# Mutating a minibinder against TusD

Our target was TusD, a sulfurtransferase complex subunit from Gammaproteobacteria.

Target sequence: MKVLVIVNHAPWGGTLGLTALRLSRAMAADGLQLAAVFFREEGVYQCQPGRTSDAGTPDLATAWGELARECGVPLLLCSSASQRRLPSPPANDFREAGLAEVFELMEGCDRVVSF

Starting binder: SKELAEEMIKFLISSLREMIKDGEDYEEEFEESIEVLKKILSPEEIKILEKKVQEVIEEAESQ

Here is the predicted structure of the unmutated complex.
């Protein structure tokens, strides 16, 4: 089973960003193929390292990067959201992608899961 | 699949709403996306998509 994960929520304001990460890790551990993780809207902020998190909560940008490297999962930022919201292009495990690329990835997937 | 086609349509429509809301010039990216979707979706699904796109544009223009 091949899955595309979409992340809409910012790394702050609750636990939804961490939930997305934990469930993505669980899907990979269960043998599901993650085609990519696509960050849109406020979710693009999850690429920013050094964000303060609650006690015991990992830095989400670092944790996503670990997942990407361990499982070979591309981390994609919505180009328009990234350009609107981020001060500079990403300099880590994340890269920008347009809607056309996302649709091509979706075609190869059995499911799309959104957070 | 039919479920996947529904997700693609929903994803494009929500993206269009966001681009319009933010005042972006959406036509070029929308046209590129439609060209990709024509290779994936059936003619019937494209017809549904085009109807929904028109509804979004009309809603945005009714001020």
């Amino acid at each position: 089973m091949k899955v595309l994960v979409i992340v809409n929520h910012a790394p702050w304001g609750g636990t939804l960003g961490l939930t997305a990460l934990r469930l993505s890790r669980a899907m990979a551990a269960d043998g599901l193929q993650l085609a990519a993780v696509f960050f849109r809207e406020e979710g693009v902020y999850q690429c920013q390292p050094g964000r303060t998190s609650d006690a015991g909560t990992p830095d989400l940008a670092t944790a996503w990067g670990e997942l990407a490297r361990e499982c070979g999962v591309p981390l994609l930022l919505c180009s328009s959201a990234s350009q609107r919201r981020l001060p500079s292009p990403p300099a880590n495990d994340f890269r920008e992608a347009g809607l056309a690329e996302v649709f091509e990835l979706m075609e190869g997937c059995d499911r799309v899961v959104s957070f | 699949s039919k479920e996947l086609a529904e997700e693609m349509i929903k994803f494009l429509i929500s993206s269009l709403r966001e681009m319009i809301k933010d005042g972006e010039d959406y036509e070029e990216e929308f046209e590129e996306s439609i060209e990709v979707l024509k290779k994936i979706l059936s003619p019937e699904e494209i017809k549904i998509l085009e109807k929904k796109v028109q509804e979004v544009i009309e809603e945005a223009e009714s001020q």

Every structure and effect described here was computationally predicted and judged at the binding interface, not measured.

## 1. Ile40Thr

Ile40Thr was expected to hurt. Ile40, in the binder's second helix, had rested against the target's Glu107, but with threonine there the binder could not be placed reliably. Threonine is shorter and more polar, so we might infer that this spot suited isoleucine's particular hydrocarbon shape. The starting design remained the running best.

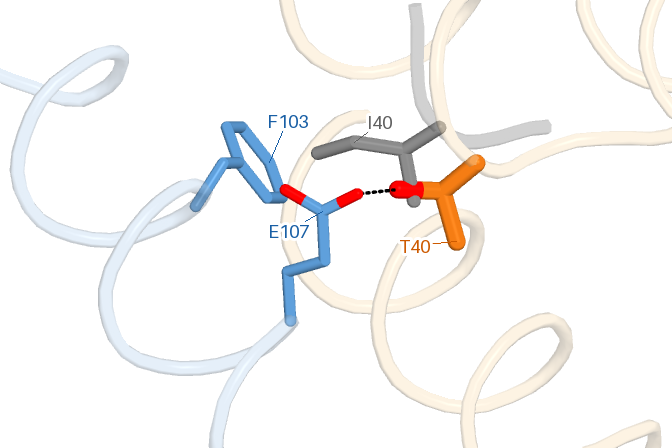
Ile40Thr near the target's Phe103 and Glu107, with the old side chain gray, the new one orange and target residues blue. The close-ups each come from a single predicted structure, whose polar contacts are dashed; the text goes by what most predictions agree on, which may be fewer bonds.

## 2. Phe11Tyr and Leu12Ala

Together, Phe11Tyr and Leu12Ala were predicted to destabilize the complex, and the binding pose became uncertain. In the first helix, Phe11 had sat among the target's Ile6, Phe38, Arg40, Leu99, Val102, Phe103 and Met106, while Leu12 leaned on the same Phe103. Tyrosine might have forced a hydroxyl into a snug, largely oily pocket, and alanine might have left a gap next door. We could not separate these effects, and neither mutation was kept.

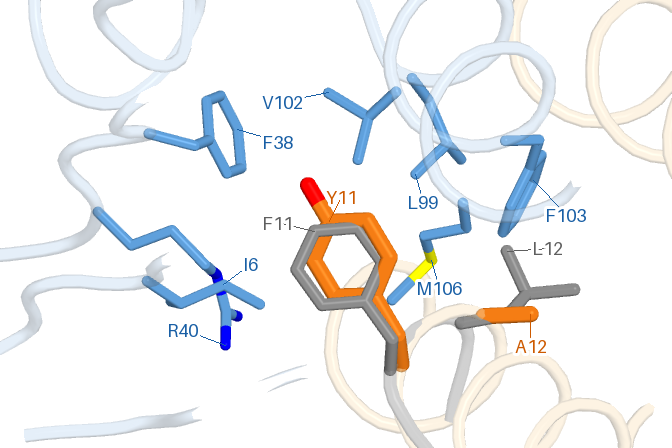
Phe11Tyr and Leu12Ala with the target's Ile6, Phe38, Arg40, Leu99, Val102, Phe103 and Met106.

## 3. Glu7Gln

Glu7Gln was predicted to be harmless, though no improvement. Glu7, in the first helix, had no consistent partner. Glutamine, whose amide can donate a hydrogen bond, made one to the backbone of the target's Val112 and also lay against that residue. Meanwhile, the binder's Leu4 lost touch with the target's Met106, perhaps cancelling the gain. The running best stayed put.

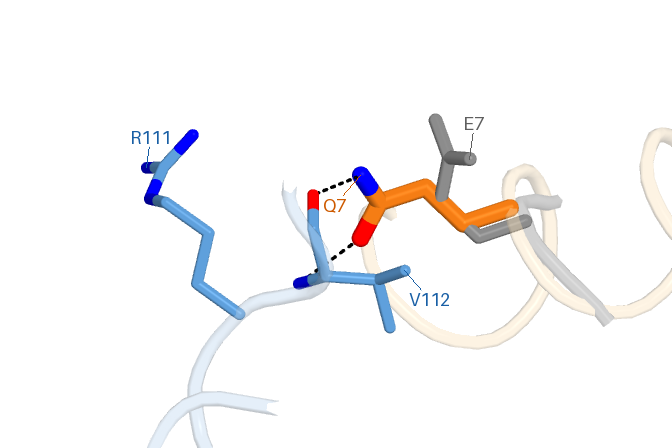
Glu7Gln beside the target's Arg111 and Val112.

## 4. Leu12Trp and Val36Lys

Combining Leu12Trp with Val36Lys was expected to hurt. Leu12 had touched the target's Phe103, and Val36, in the second helix, had met the target's Ala100. The mutant gave no dependable arrangement to inspect. A bulky ring could have crowded the first site, or a long, charged chain could have suited the second poorly. Both mutations were dropped.

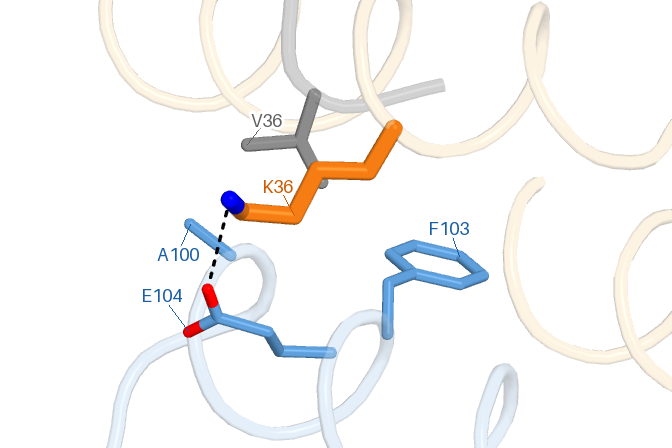
Val36Lys near the target's Ala100, Phe103 and Glu104.

## 5. Phe11Leu

Phe11Leu was predicted to stabilize the complex greatly. Leucine kept the contacts with the target's Ile6, Phe38, Arg40, Leu99 and Phe103, giving up Val102 and Met106. The binder's Ile40 now reached the target's Phe103, while its Ser15 and Glu29 let go of the target's Leu99, and Glu29's hydrogen bond to that backbone went too.

So why would a mutant that shed contacts fare better? Plausibly, a smaller side chain that was still hydrophobic fitted the pocket more comfortably than a rigid ring, letting the helices settle. This mutant became the running best.

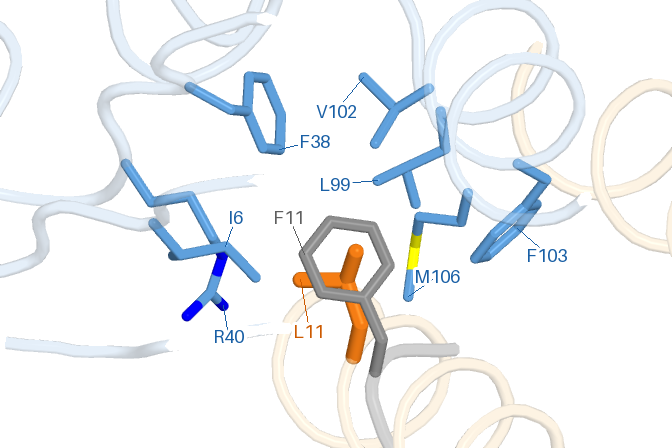
Phe11Leu among the target's Ile6, Phe38, Arg40, Leu99, Val102, Phe103 and Met106.

## 6. Glu7Arg and Leu37Phe

Glu7Arg with Leu37Phe was predicted to be very harmful. In the running best, Glu7 lay against the target's Val112, and Leu37, in the second helix, against the target's Phe103. After the mutations, the binder's position was in doubt. One reversed a charge and the other added an aromatic ring to a closely surrounded spot, so either could have been responsible. Neither went forward.

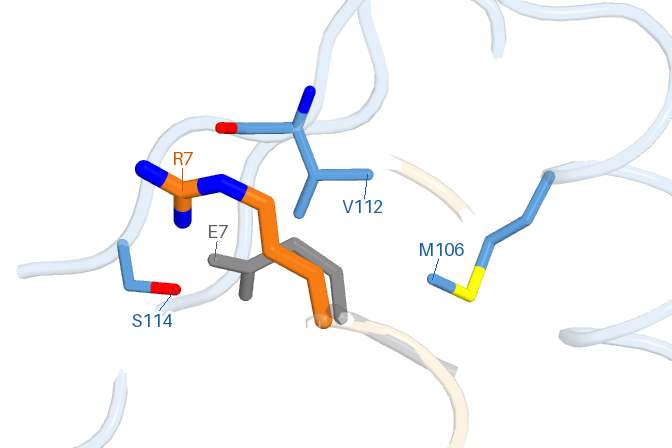
Glu7Arg, laid onto the earlier design's pose, with the target's Met106, Val112 and Ser114.

## 7. Ser14Tyr and Ser33Val

Ser14Tyr and Ser33Val were jointly expected to hurt badly. Ser14, in the first helix, had hydrogen-bonded to the target's Arg40, and Ser33, in the second, had nestled against the target's Phe103. No trustworthy pose emerged for the mutant. Serine can fit where helices approach a surface closely, so lack of room was a reasonable guess, as was loss of the hydrogen bond. Both serines stayed.

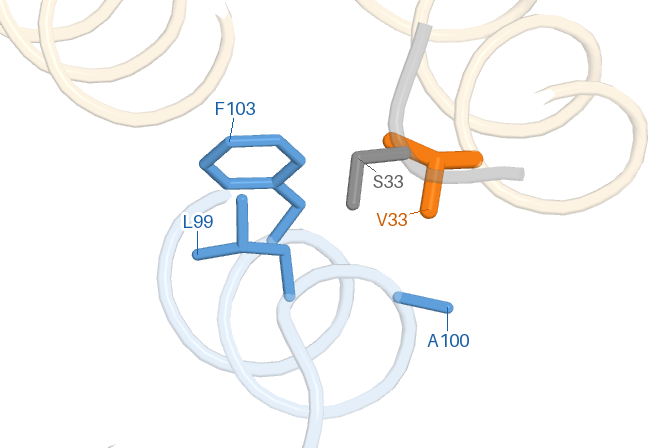
Ser33Val near the target's Leu99, Ala100 and Phe103.

## 8. Met8Val and Leu37Val

The pair Met8Val and Leu37Val was predicted to be harmful. Met8, in the first helix, had spanned the target's Phe103, Met106 and Glu107; valine no longer reached Glu107. Val37 still touched Phe103, as leucine had.

Elsewhere, the binder's Leu11 traded the target's Leu99 for Met106, Ser15 regained Leu99, and Val36 picked up Phe103. The shorter side chains may have prompted a rearrangement into a poorer fit, though neither could be singled out. Both were discarded.

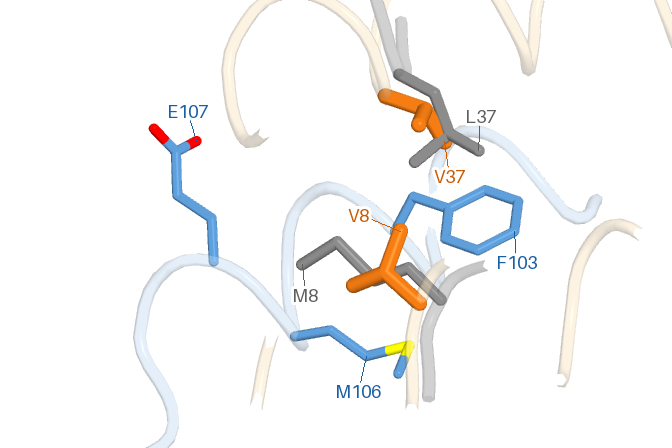
Met8Val and Leu37Val with the target's Phe103, Met106 and Glu107.

## 9. Met8Leu and Ile40Trp

Met8Leu plus Ile40Trp was predicted to destabilize the complex severely, leaving its geometry unresolved. Both original residues had lain against the target's Phe103 and Glu107, with Met8 also reaching Met106. Leucine branches where methionine is slender, and tryptophan is far larger than isoleucine. Perhaps this shared patch needed particular shapes, and hydrophobicity alone was insufficient. The running best was unchanged.

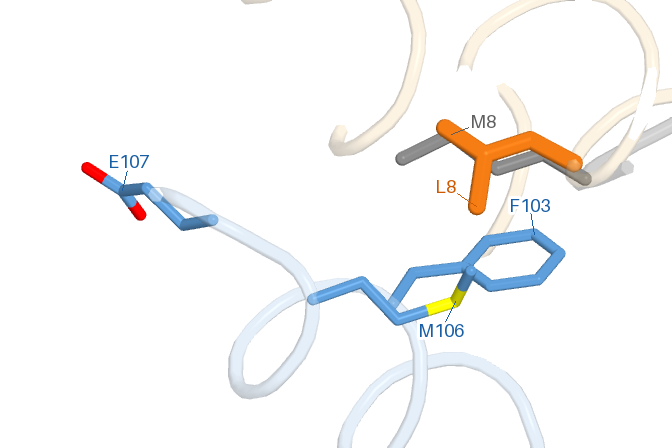
Met8Leu beside the target's Phe103, Met106 and Glu107.

## 10. Glu24Gln

Glu24Gln was expected to make little difference. Glu24, in the loop between the binder's helices, had rested on the target's Arg84 and formed a salt bridge with it. Neutral glutamine only grazed Arg84 and the target's Ser80, and the binder's Leu4 lost the target's Glu107. The salt bridge apparently contributed little, as is common where water competes for charged groups. Glutamate was retained.

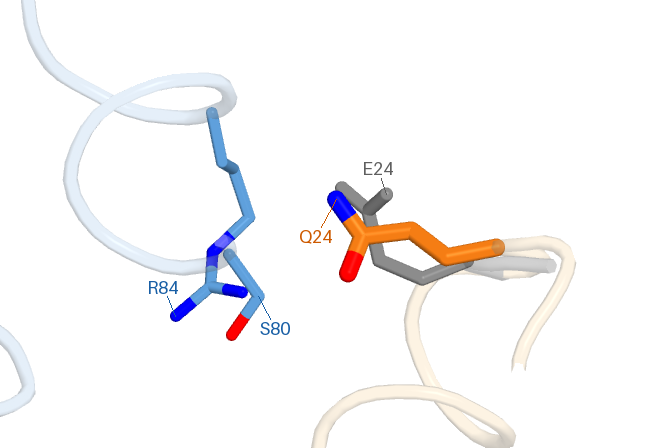
Glu24Gln near the target's Ser80 and Arg84.

## 11. Glu32Asp

Glu32Asp was predicted to be harmless, with nothing gained. This position in the second helix merely brushed the target's Ala100, both before and after. Shortening a side chain at the margin while preserving its charge presumably gave the target little to notice. The mutation was not adopted.

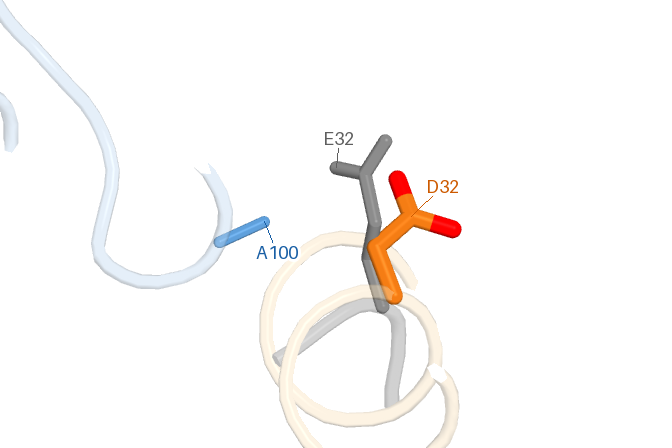
Glu32Asp beside the target's Ala100.

## 12. Asp22His

Asp22His was expected to help. Asp22, at the end of the first helix, had touched the target's Arg84 and formed a salt bridge with it. Histidine gave up the bridge but kept the contact, and the binder's Glu29 recovered its hydrogen bond to the backbone of the target's Leu99.

A histidine ring can lie against arginine's flat guanidinium group. That, or the restored hydrogen bond, may have outweighed the lost charge pairing. This mutant, carrying Leu11 and His22, became the running best.

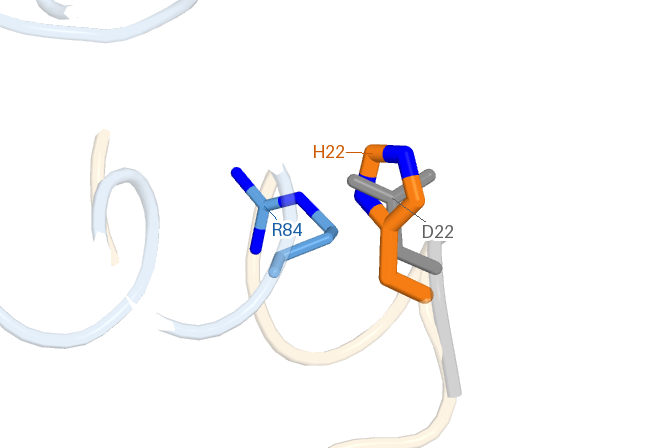
Asp22His next to the target's Arg84.

## 13. Val36Ala

Val36Ala was predicted to destabilize the complex. Alanine still touched the target's Ala100, so the visible changes lay elsewhere. The binder's Leu4 lost the target's Met106, Leu11 lost Phe103, and Glu29 lost its hydrogen bond to Leu99, although Ser33 gained contact with Leu99. Valine may have served as a spacer of suitable size, holding the helices at a favorable angle. It was left in place.

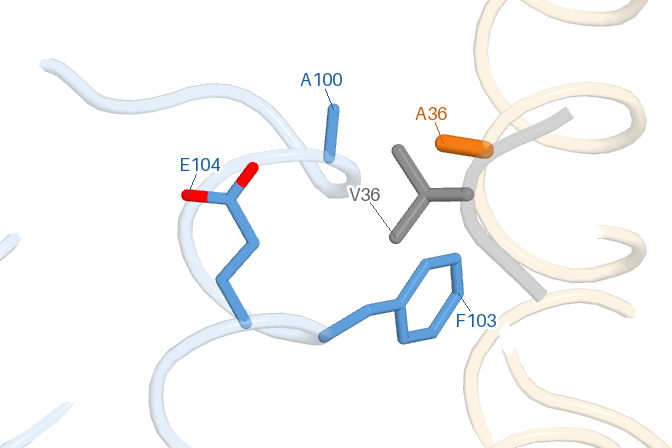
Val36Ala with the target's Ala100, Phe103 and Glu104.

## 14. Leu4Lys

Leu4Lys was predicted to be harmful. Near the start of the first helix, Leu4 had covered the target's Met106 and Glu107. Lysine instead hydrogen-bonded to the backbone of those residues and of the target's Cys109, while the binder's Glu18 lost touch with the target's Glu41. New hydrogen bonds can look attractive, but these probably failed to repay the lost nonpolar contact and the cost of drawing lysine out of water. Leucine stayed.

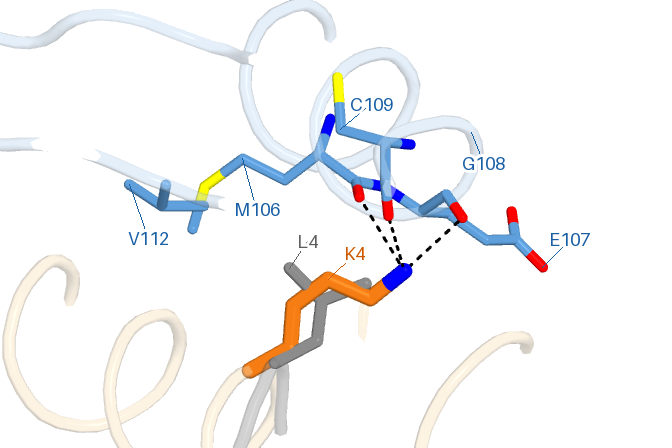
Leu4Lys near the target's Met106, Glu107, Gly108, Cys109 and Val112.

## 15. Glu18Ala and Phe30Tyr

Glu18Ala together with Phe30Tyr was predicted to be helpful. Glu18, in the first helix, had formed a salt bridge with the target's Arg84, but it also pressed against the target's Glu41, putting like charges together. Alanine removed both the bridge and that repulsion, only skimming Glu41, and the binder's Met19 gained contact with the target's Ser80.

Position 30, in the second helix, had no lasting target contact as either residue. Relief of repulsion was a tempting explanation, but tyrosine could have acted through the binder's own fold. Both mutations entered the running best.

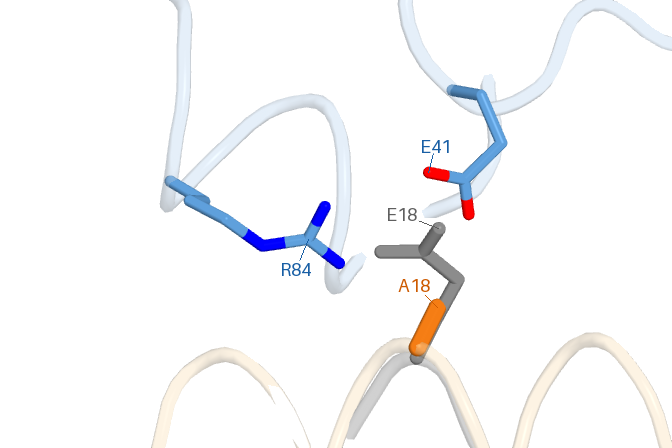
Glu18Ala with the target's Glu41 and Arg84.

## 16. Glu7Gln

On this background, Glu7Gln was expected to neither help nor hurt. Glu7 already touched the target's Val112; glutamine preserved that contact and again added a hydrogen bond to its backbone. This time no contact was lost elsewhere, suggesting that the bond itself was worth little. The running best kept glutamate.

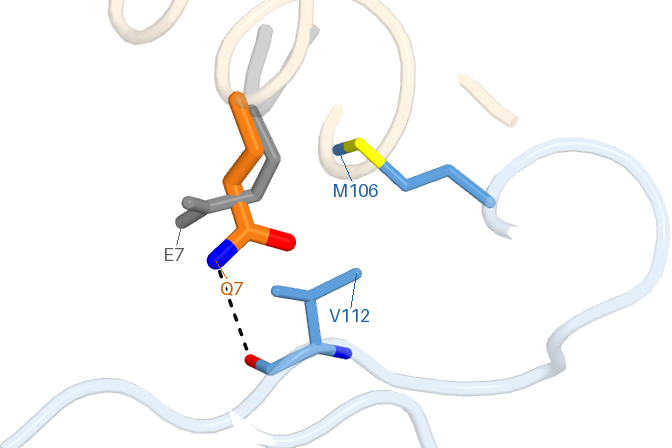
Glu7Gln beside the target's Met106 and Val112.

## 17. Met8Phe

Met8Phe was predicted to destabilize the complex strongly. Phenylalanine touched the same target residues as methionine: Phe103, Met106 and Glu107. However, the binder's Leu4 lost the target's Met106, and Ser15 lost a hydrogen bond that it had been making to the target's Arg40. The rigid ring may have nudged the first helix out of place. The earlier valine and leucine mutants, though each carried another mutation, were also consistent with a preference for methionine's flexible, unbranched chain. Met8 stayed.

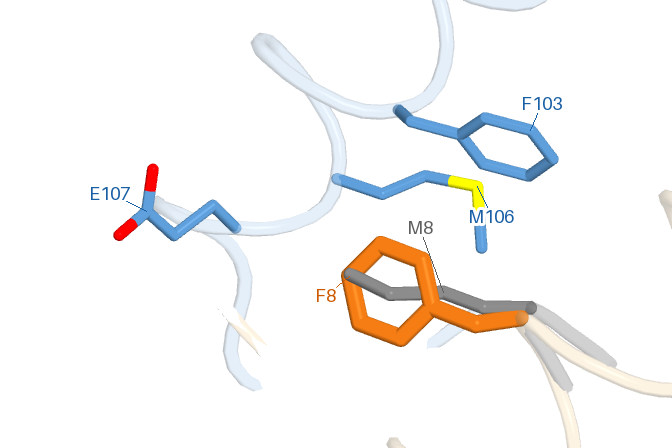
Met8Phe against the target's Phe103, Met106 and Glu107.

## What the predictions favored for TusD

The best design overall carried Phe11Leu, Glu18Ala, Asp22His and Phe30Tyr. It was predicted to be far better than the starting binder, with a confidently modelled interface.

Final binder: SKELAEEMIKLLISSLRAMIKHGEDYEEEYEESIEVLKKILSPEEIKILEKKVQEVIEEAESQ

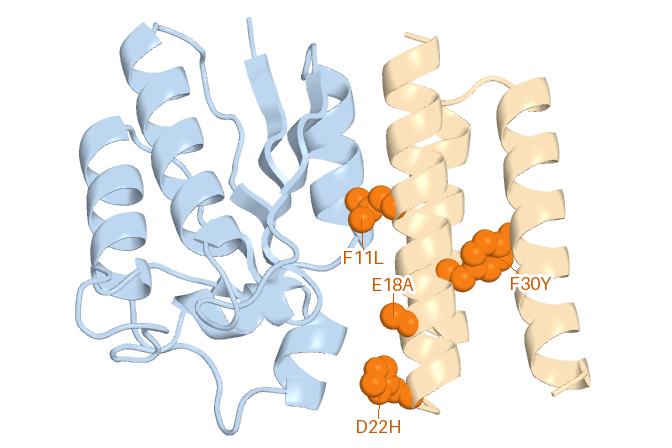
The whole final complex, with the target pale blue, the binder pale orange and side chains that differ from the start as orange spheres.

The predictions favored well-fitted, medium-sized hydrophobic side chains around the target's Phe103. On the binder, that meant leucine at 11, reaching toward the target's Ile6 and Phe38, and flexible methionine at 8. Leu4, Val36 and Ile40 each outperformed a single replacement that was smaller or more polar. Leu12 and Leu37 completed the cluster, although they were only ever mutated in pairs with other positions.

Around this core, the models retained small side chains at binder positions 14 and 15, where serines hydrogen-bonded to the target's Arg40, and at 33, beside its Phe103. The binder's Glu29 bonded to the backbone of the target's Leu99. Histidine was preferred to aspartate at 22, facing the target's Arg84, and a small, neutral residue at 18, accompanied by Tyr30, was favored near the target's Glu41. Conservative mutations at 7, 24 and 32 mattered little.

The predictions argued against adding aromatic bulk to the core, trimming side chains that already fitted, or exchanging nonpolar contact for hydrogen bonds, and probably against placing an acid beside the target's Glu41. Throughout, a good fit appeared to matter more than an extra polar interaction.